Fitting a nanobody to a RidA family protein

This site on a RidA family protein from Algimonas poses a mixed chemical problem. Its helices carry acidic side chains, which are costly to pull out of water, right beside greasy side chains and open stretches of backbone. A binder has to accommodate them all.

The target sequence: MRRGPIYLALLSMTMLSACATTINAERSPESLLDTIVPASLAETYETLQYAPATRAGDMLYLSGVLAIMAEGETSIEPAIERSFDEIEMILAESGADWSDVVDVTSYTTDLDAHLGPLWGIKSERVGAPYPSWTLIGVDRLYGGDGAIIETKMTAYLPEP

The starting nanobody: QVQLVESGGGLVQAGGSLRLSCAASGRIPDHYSLGWFRQAPGKERDIVAAIALINDNTYYADSVKGRFTISRDNAKNTVYLQMNSLKPEDTAVYYCNARRLLSVFDPGTDSWGQGTQVTVSS

In silico complex, binder last:
């Protein structure tokens, strides 16, 4: 039966105190935040002082990843694909994959032009059950004129 | 496209010092780094040191920490690599590089100098 007697939890007043004490007694500031820094992003981490991903308990928070068009590119799909390849690499370095993603926020410099291509590529990588998704138009992104979309993801990665 | 010109390479005895310079033509955006890579014969090109243009924070490869110092002069649009306590293992062609810090898979944004030879004799 999934419902145990409620009075067992109440009769365990000393166990509730011990549980609360145990929970608080094992905390360490360093163990609350685990940073994931792939070797290819070590310079970025050290100089720009942000982590590609951080893990806090069961949650994995990725920094936004830019889709940047190469000089001469006339379509946006290759830039989006490269950004998703980078997200995939960061997920893998974190012990995660696309199925662990629970929330997606995308920022775009041209909402009308970018929604379709972004949606198509995202749907090829991120399957059901679908994460929450927000897509917002913005004036500009940090990264220069070629920076067209920035995508931030959060994953749920419970302890093994 | 920015052009990068290195100078200051040469032959030096182990334990000696050398200072490399890299002059950049034109403005480099603040989301870039300027830095130095090196390539020894038969080896891949490896990062040595870099400085982020937005905040002047620096990065050093473990093999050079404490011996090499990167700095820049904004007025001259120039980055320097001061190399102290040189070892024979530091012998390589040193390349100045300008690159965007924000994406690993960003094709074709890097600018490279022609390289300058540093030779450290025993």
């Amino acid at each position: 039966m999934r419902r145990g007697p409620i009075y067992l939890a109440l009769l365990s007043m000393t166990m509730l105190s011990a549980c609360a004490t145990t929970i608080n007694a094992e905390r360490s500031p360093e163990s609350l935040l685990d940073t994931i820094v792939p070797a290819s992003l070590a310079e970025t981490y050290e100089t720009l002082q942000y982590a590609p991903a951080t893990r806090a308990g069961d949650m994995l928070y990725l920094s936004g990843v830019l889709a940047i068009m190469a000089e001469g590119e006339t379509s946006i799909e290759p830039a989006i694909e490269r950004s998703f390849d980078e997200i995939e690499m960061i997920l893998a370095e974190s012990g995660a994959d696309w199925s662990d993603v629970v929330d997606v926020t995308s920022y775009t410099t041209d909402l009308d032009a970018h929604l379709g291509p972004l949606w198509g590529i995202k749907s090829e990588r991120v399957g059901a059950p679908y994460p929450s998704w927000t897509l917002i138009g913005v004036d500009r992104l940090y990264g220069g004129d070629g920076a067209i979309i920035e995508t931030k993801m959060t994953a749920y990665l419970p302890e093994p | 496209q920015v052009q990068l010109v290195e100078s200051g390479g040469g032959l030096v005895q182990a334990g000696g010092s050398l200072r490399l310079s890299c002059a950049a033509s034109g403005r480099i955006p603040d989301h870039y780094s300027l830095g130095w890579f090196r390539q020894a014969p038969g080896k891949e090109r490896d990062i040595v040191a870099a400085i982020a243009l937005i905040n002047d924070n620096t990065y050093y490869a473990d093999s050079v920490k404490g011996r090499f110092t990167i700095s820049r002069d904004n007025a001259k649009n120039t980055v320097y690599l001061q190399m102290n306590s040189l070892k024979p293992e530091d012998t390589a062609v040193y390349y100045c590089n300008a690159r965007r810090l924000l994406s690993v898979f960003d094709p074709g944004t890097d600018s490279w100098g022609q390289g300058t030879q540093v030779t450290v004799s025993s």

All structures and binding changes here are computed predictions, unconfirmed by measurement. Each candidate adds one mutation to the parent, the best design so far. Residues belong to the nanobody, whose binding loops are CDR1, CDR2 and CDR3, unless marked as the target's.

Q: What's the call on Ser33 to Gln: keep, cut or indifferent?

A: Cut; predicted binding worsens. In CDR1, Ser33 hydrogen-bonds to target Glu43. The longer glutamine only rests against that glutamate and bonds to target Thr47 instead, apparently a poor trade.

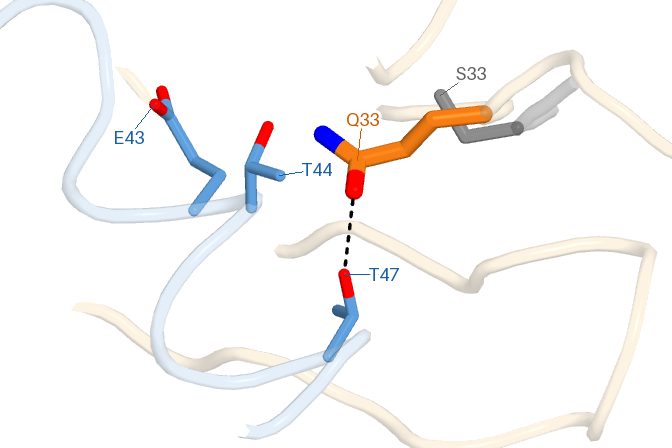
Ser33 to Gln near target Glu43 and Thr47, with the old side chain gray, the new one orange and target residues blue. Each close-up shows one of several predicted models, with close polar atoms joined by dashes; a bond that most other predictions lack is treated as absent in the text.

Q: Does Ala52 to Pro weaken or strengthen binding?

A: Neither; modelled binding is steady, and the parent stays. Both compact, nonpolar residues sit against target Thr47 from CDR2.

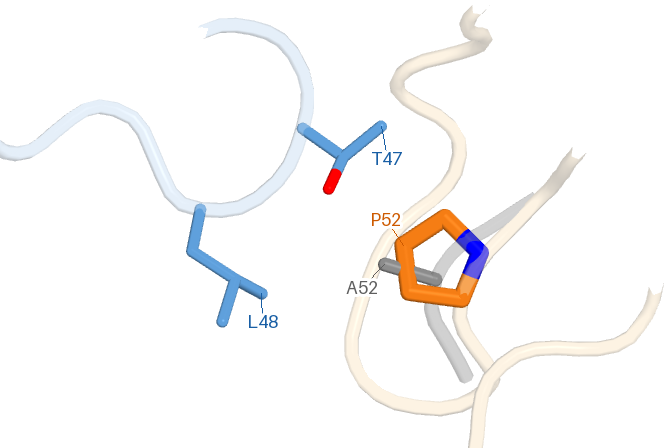
Ala52 to Pro beside target Thr47 and Leu48.

Q: Which way, if any, does Ser103 to Trp move binding?

A: Downward, the prediction says. Ser103 in CDR3 hydrogen-bonds to target Glu86. Tryptophan instead bonds to target Tyr50 and spreads over its surroundings. However, Leu101 loses its backbone bond to target Thr44, and Val104 leaves target Ser40 and Leu41. The big ring seems to gain contact by displacing its neighbours.

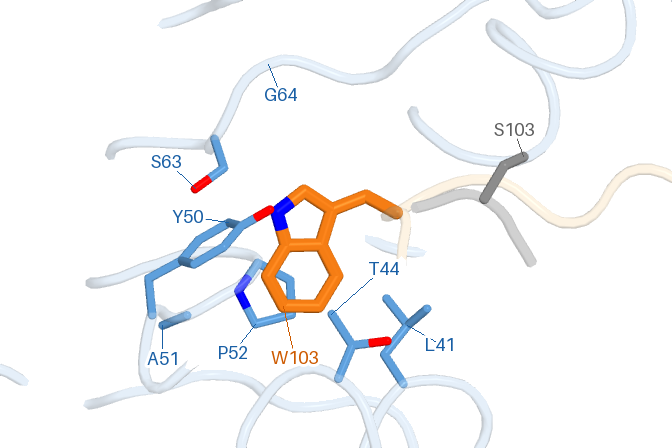
Ser103 to Trp among target Leu41, Thr44, Tyr50 and Pro52.

Q: Does Asn57 to Gln reduce the nanobody's hold?

A: Yes, the computed hold is reduced. Asn57 in CDR2 hydrogen-bonds to the backbone of target Thr47. Glutamine touches target Thr47 and Gln49 but misses the bond, perhaps because its amide sits one carbon farther out.

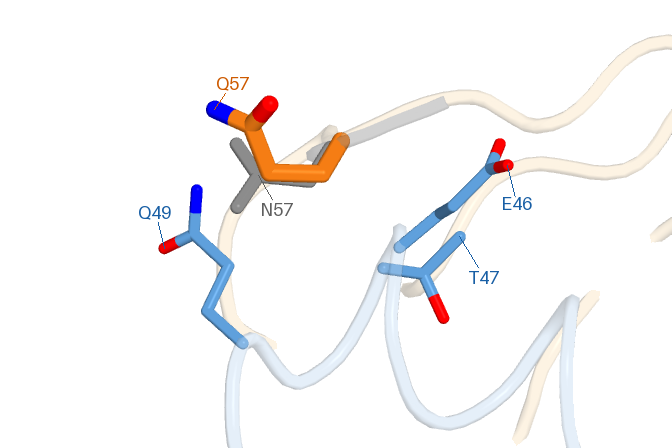
Asn57 to Gln with target Glu46, Thr47 and Gln49.

Q: Does Ser33 to Glu make this a weaker binder?

A: Yes, a far weaker one in the model. The hydrogen bond to target Glu43 gives way to neighbouring negative charges, probably adding repulsion to crowding. Ala50 also loses touch with that glutamate, and Leu101's backbone bond to target Thr44 disappears.

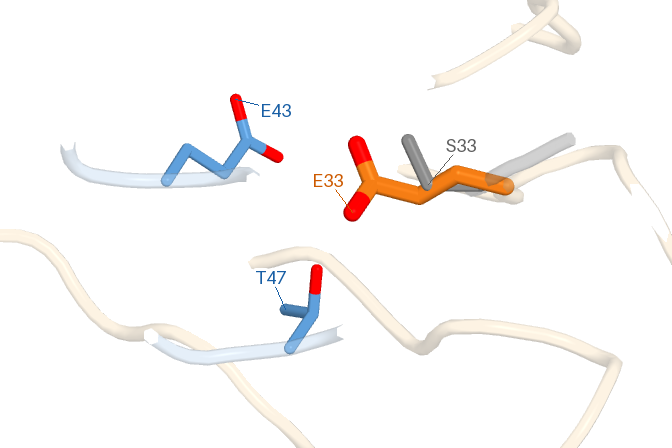
Ser33 to Glu beside target Glu43 and Thr47.

Q: Can I order Asn55 to Arg without losing binding?

A: No, binding is expected to drop. Asn55 in CDR2 also hydrogen-bonds to the backbone of target Thr47. The long, flexible arginine finds no lasting contact to replace that bond, despite the acidic surface.

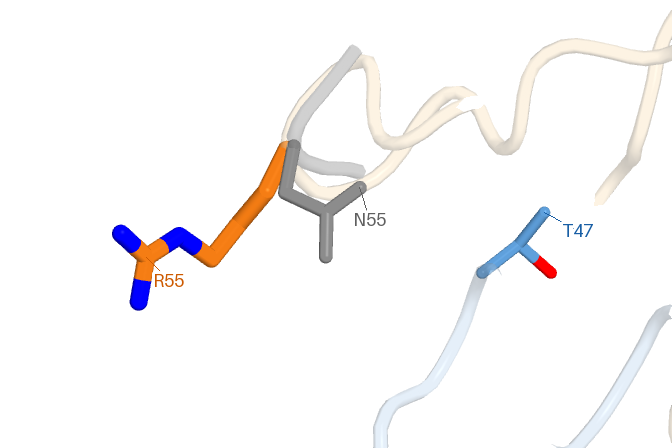
Asn55 to Arg near target Thr47.

Q: Is Tyr59 to Arg one to keep, cut or shrug at?

A: Cut; predicted binding worsens sharply. Tyr59 in CDR2 lies across target Ala42, Glu43 and Glu46. With arginine, no reliable bound arrangement emerges, so the ring's importance can only be inferred.

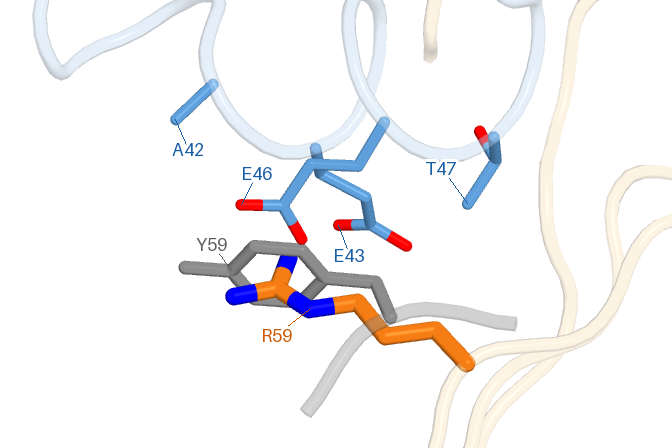
Tyr59 to Arg with target Ala42, Glu43 and Glu46.

Q: Is binding stronger or weaker with Asn57 to Leu?

A: Neither, by prediction, so the parent stays. Like glutamine, leucine touches target Thr47 and Gln49 without the backbone bond. Losing that bond therefore cannot be the whole story, and the contacts don't explain why leucine fares better than glutamine.

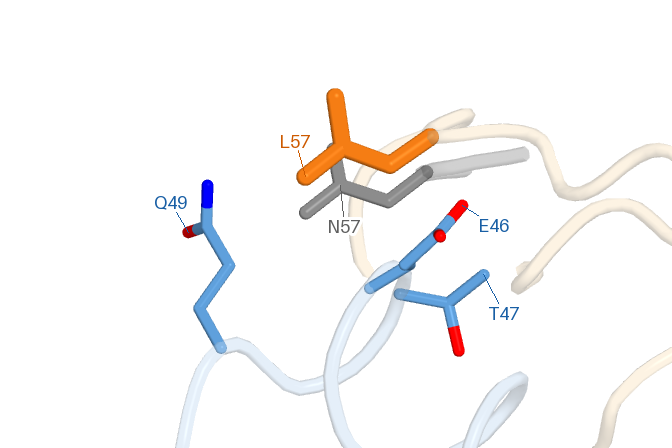
Asn57 to Leu with target Glu46, Thr47 and Gln49.

Q: In what direction, if any, does His31 to Ala shift binding?

A: No real shift is predicted, and histidine stays. Alanine still touches target Tyr142 and Gly143 from CDR1 but loses histidine's bond to the latter's backbone. Arg100 picks up bonds to the target backbone at Gly143 and Asp145, which may compensate.

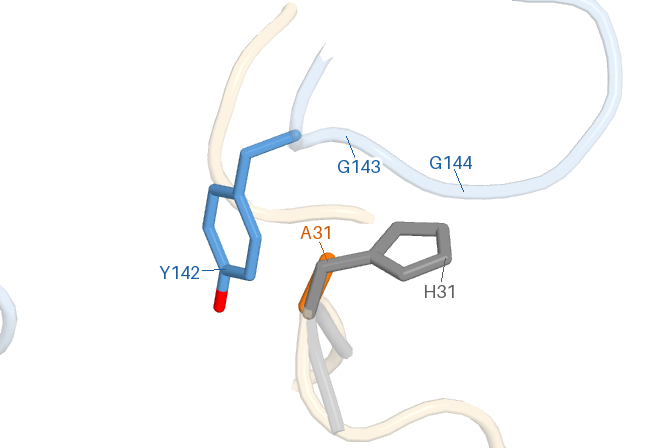
His31 to Ala beside target Tyr142, Gly143 and Gly144.

Q: Does Tyr59 to Asn loosen the hold on the target?

A: Yes, the modelled hold is greatly reduced. Again the complex is too uncertain to read contacts from. A small amide presumably cannot cover the target helix as tyrosine's broad ring does.

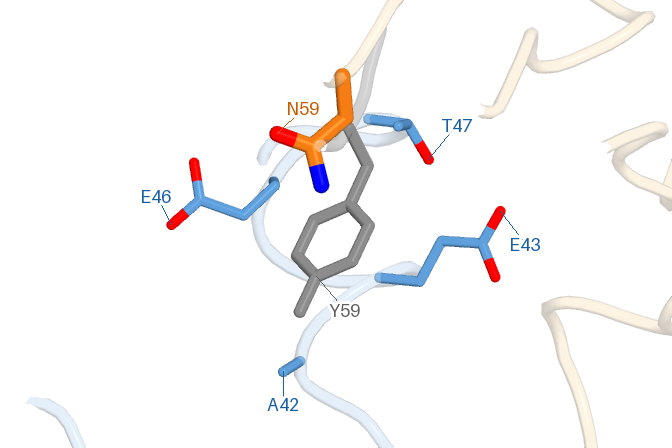
Tyr59 to Asn with target Ala42, Glu43 and Glu46.

Q: Is the nanobody a weaker binder with Ser33 to Tyr?

A: Yes, it is predicted to be weaker. Tyrosine, like glutamine, trades the bond to target Glu43 for one to target Thr47. Ala50 and Leu101 lose contact with the glutamate, and Leu101's backbone bond goes too, suggesting a shortage of room.

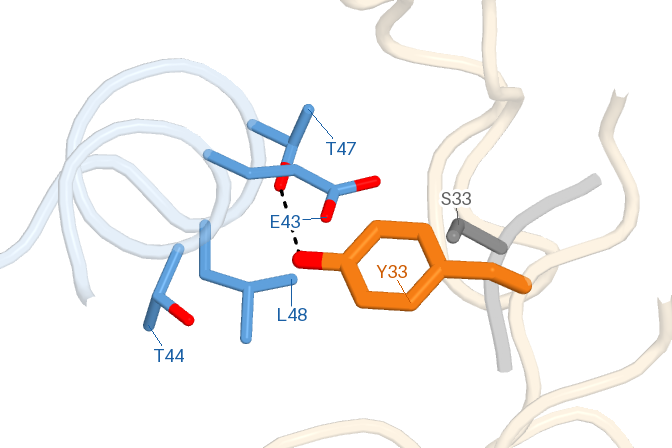
Ser33 to Tyr among target Glu43, Thr44, Thr47 and Leu48.

Q: Is Asp106 to Leu safe to order?

A: Yes, binding is expected to improve, and this candidate becomes the parent. Asp106 in CDR3 only grazes target Ile68, whereas leucine settles against target Ile68 and Ala70. A greasy side chain likely suits this nonpolar patch better than a charge does. Nearby, Arg100 gains a bond to the backbone of target Gly143, while Ser103 loses its bond to target Glu86.

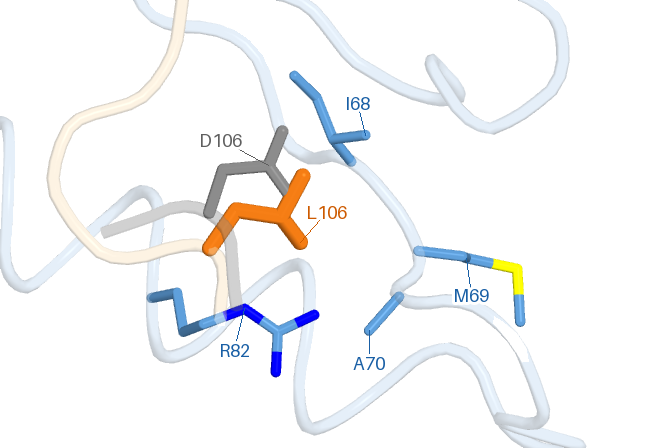
Asp106 to Leu near target Ile68, Met69, Ala70 and Arg82.

Q: Keep, cut or indifferent on Arg100 to His?

A: Keep; computed binding improves, and His100 joins Leu106 in the parent. Arginine, in CDR3, leans on target Ile68 and bonds to the backbone of target Gly143, while histidine hardly reaches either. The contacts don't explain this gain.

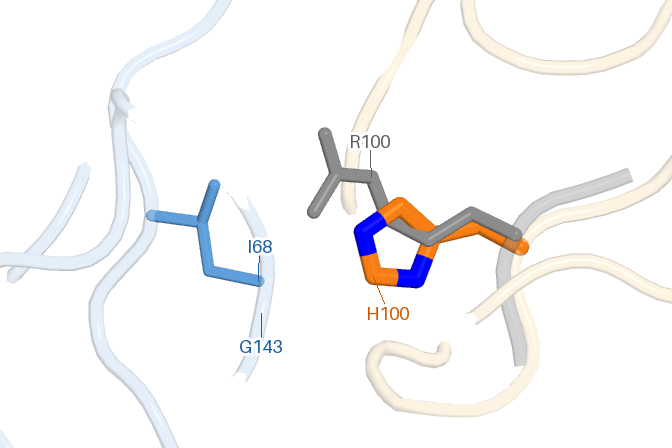
Arg100 to His with target Ile68 and Gly143.

Q: Does Ile54 to Leu strengthen binding or weaken it?

A: Neither; predicted binding holds level, so isoleucine stays. It skims target Leu48 and Tyr142 from CDR2. Leucine meets target Leu48 more fully, but the reshaped hydrocarbon seems to add little.

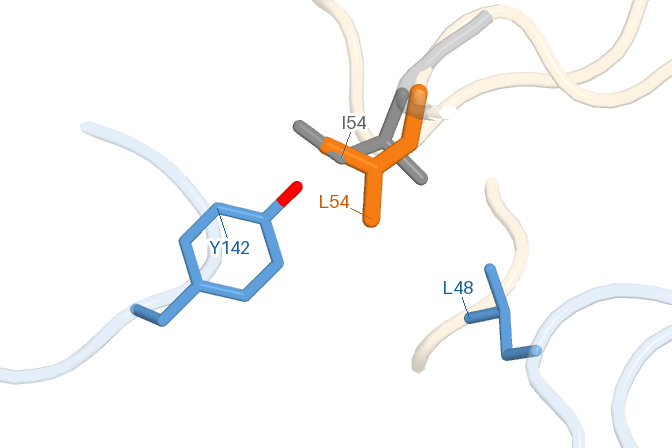
Ile54 to Leu near target Leu48 and Tyr142.

Q: Where does binding go with Tyr59 to Trp?

A: Downward in the model. Tryptophan still covers target Glu43 and Glu46 but loses target Ala42. The setback is milder than those of arginine and asparagine on the earlier parent, suggesting that an aromatic ring helps and that tyrosine's fits better.

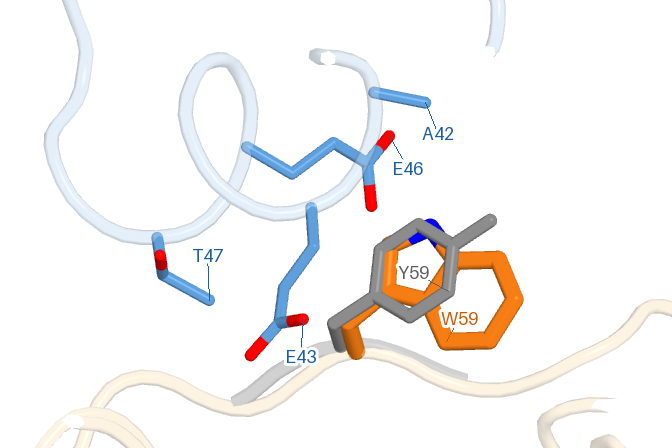
Tyr59 to Trp with target Ala42, Glu43 and Glu46.

Q: Does Ser33 to Lys cost the nanobody any grip?

A: Yes, the predicted grip falls steeply, even though lysine forms a salt bridge with target Glu43 in place of serine's hydrogen bond. Leu101 loses its contacts with target Glu43 and Thr44, and Asp30 loses its bond to target Tyr142. Arg99 already pairs with that glutamate, so another long, positive side chain may simply crowd the spot.

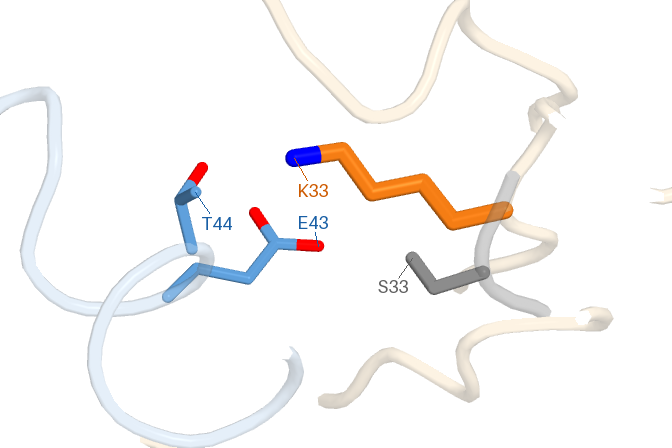
Ser33 to Lys beside target Glu43 and Thr44.

Q: Would Ser103 to Gly give a weaker binder?

A: Not weaker, just about equivalent by computation, and serine stays. In this parent, serine only brushes target Ile68 and Glu86, so there is probably little to lose. Glycine still skims the former, and the loss of Val104's backbone bond to the latter has no evident cost.

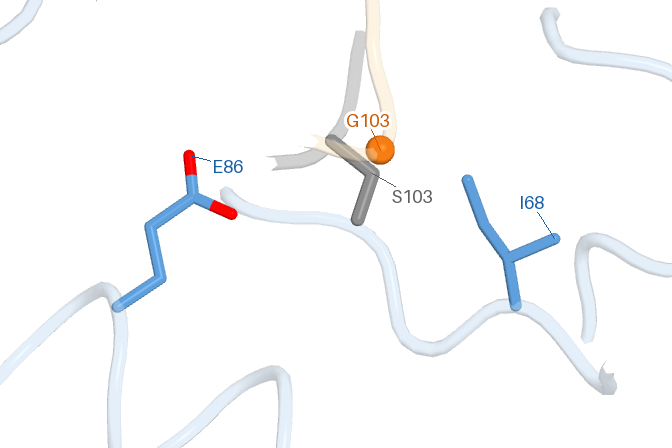
Ser103 to Gly near target Ile68 and Glu86.

Q: Can I order Thr109 to Arg without worrying about binding?

A: Yes, predicted binding improves, and the mutation is kept. Thr109 in CDR3 has no stable target partner, while arginine hydrogen-bonds to the backbone of target Ser40. Its reach plausibly supplies the benefit, as no salt bridge appears. Ser103 also settles against target Ile68.

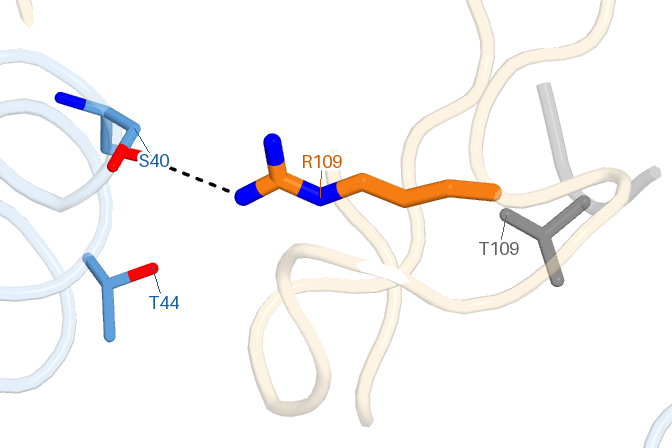
Thr109 to Arg with target Ser40 and Thr44.

The best design combines Asp106 to Leu, Arg100 to His and Thr109 to Arg, all in CDR3. It is predicted to bind far better than the start, with a confidently modelled interface.

Its sequence: QVQLVESGGGLVQAGGSLRLSCAASGRIPDHYSLGWFRQAPGKERDIVAAIALINDNTYYADSVKGRFTISRDNAKNTVYLQMNSLKPEDTAVYYCNARHLLSVFLPGRDSWGQGTQVTVSS

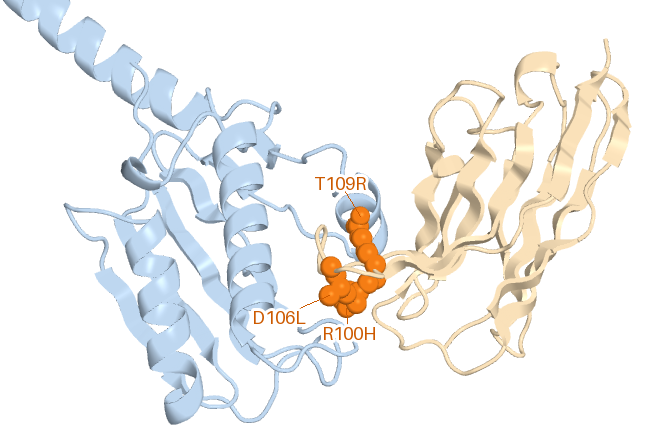
The final complex, with the target pale blue, the nanobody pale orange and the mutated side chains as orange spheres.

So what does this target want? Around target Glu43 and Thr47, the predictions favor a small hydrogen-bonding serine at nanobody position 33, tyrosine at 59 and asparagine at 55, with either asparagine or leucine at 57. Arg99's salt bridge and the packing of Leu101, Leu102, Val104 and Phe105 also carry the modelled interface, though no candidate tests them.

In CDR3, the predictions favor a nonpolar leucine at 106 against target Ile68 and Ala70, histidine over arginine at 100, and a long hydrogen-bond donor, arginine, at 109. They argue against larger residues at 33, especially charged ones, as well as replacing Tyr59, glutamine at 57 and tryptophan at 103. Nor do they reward positive charge simply because the site is acidic: at 33, 55 and 59, it lowers predicted binding.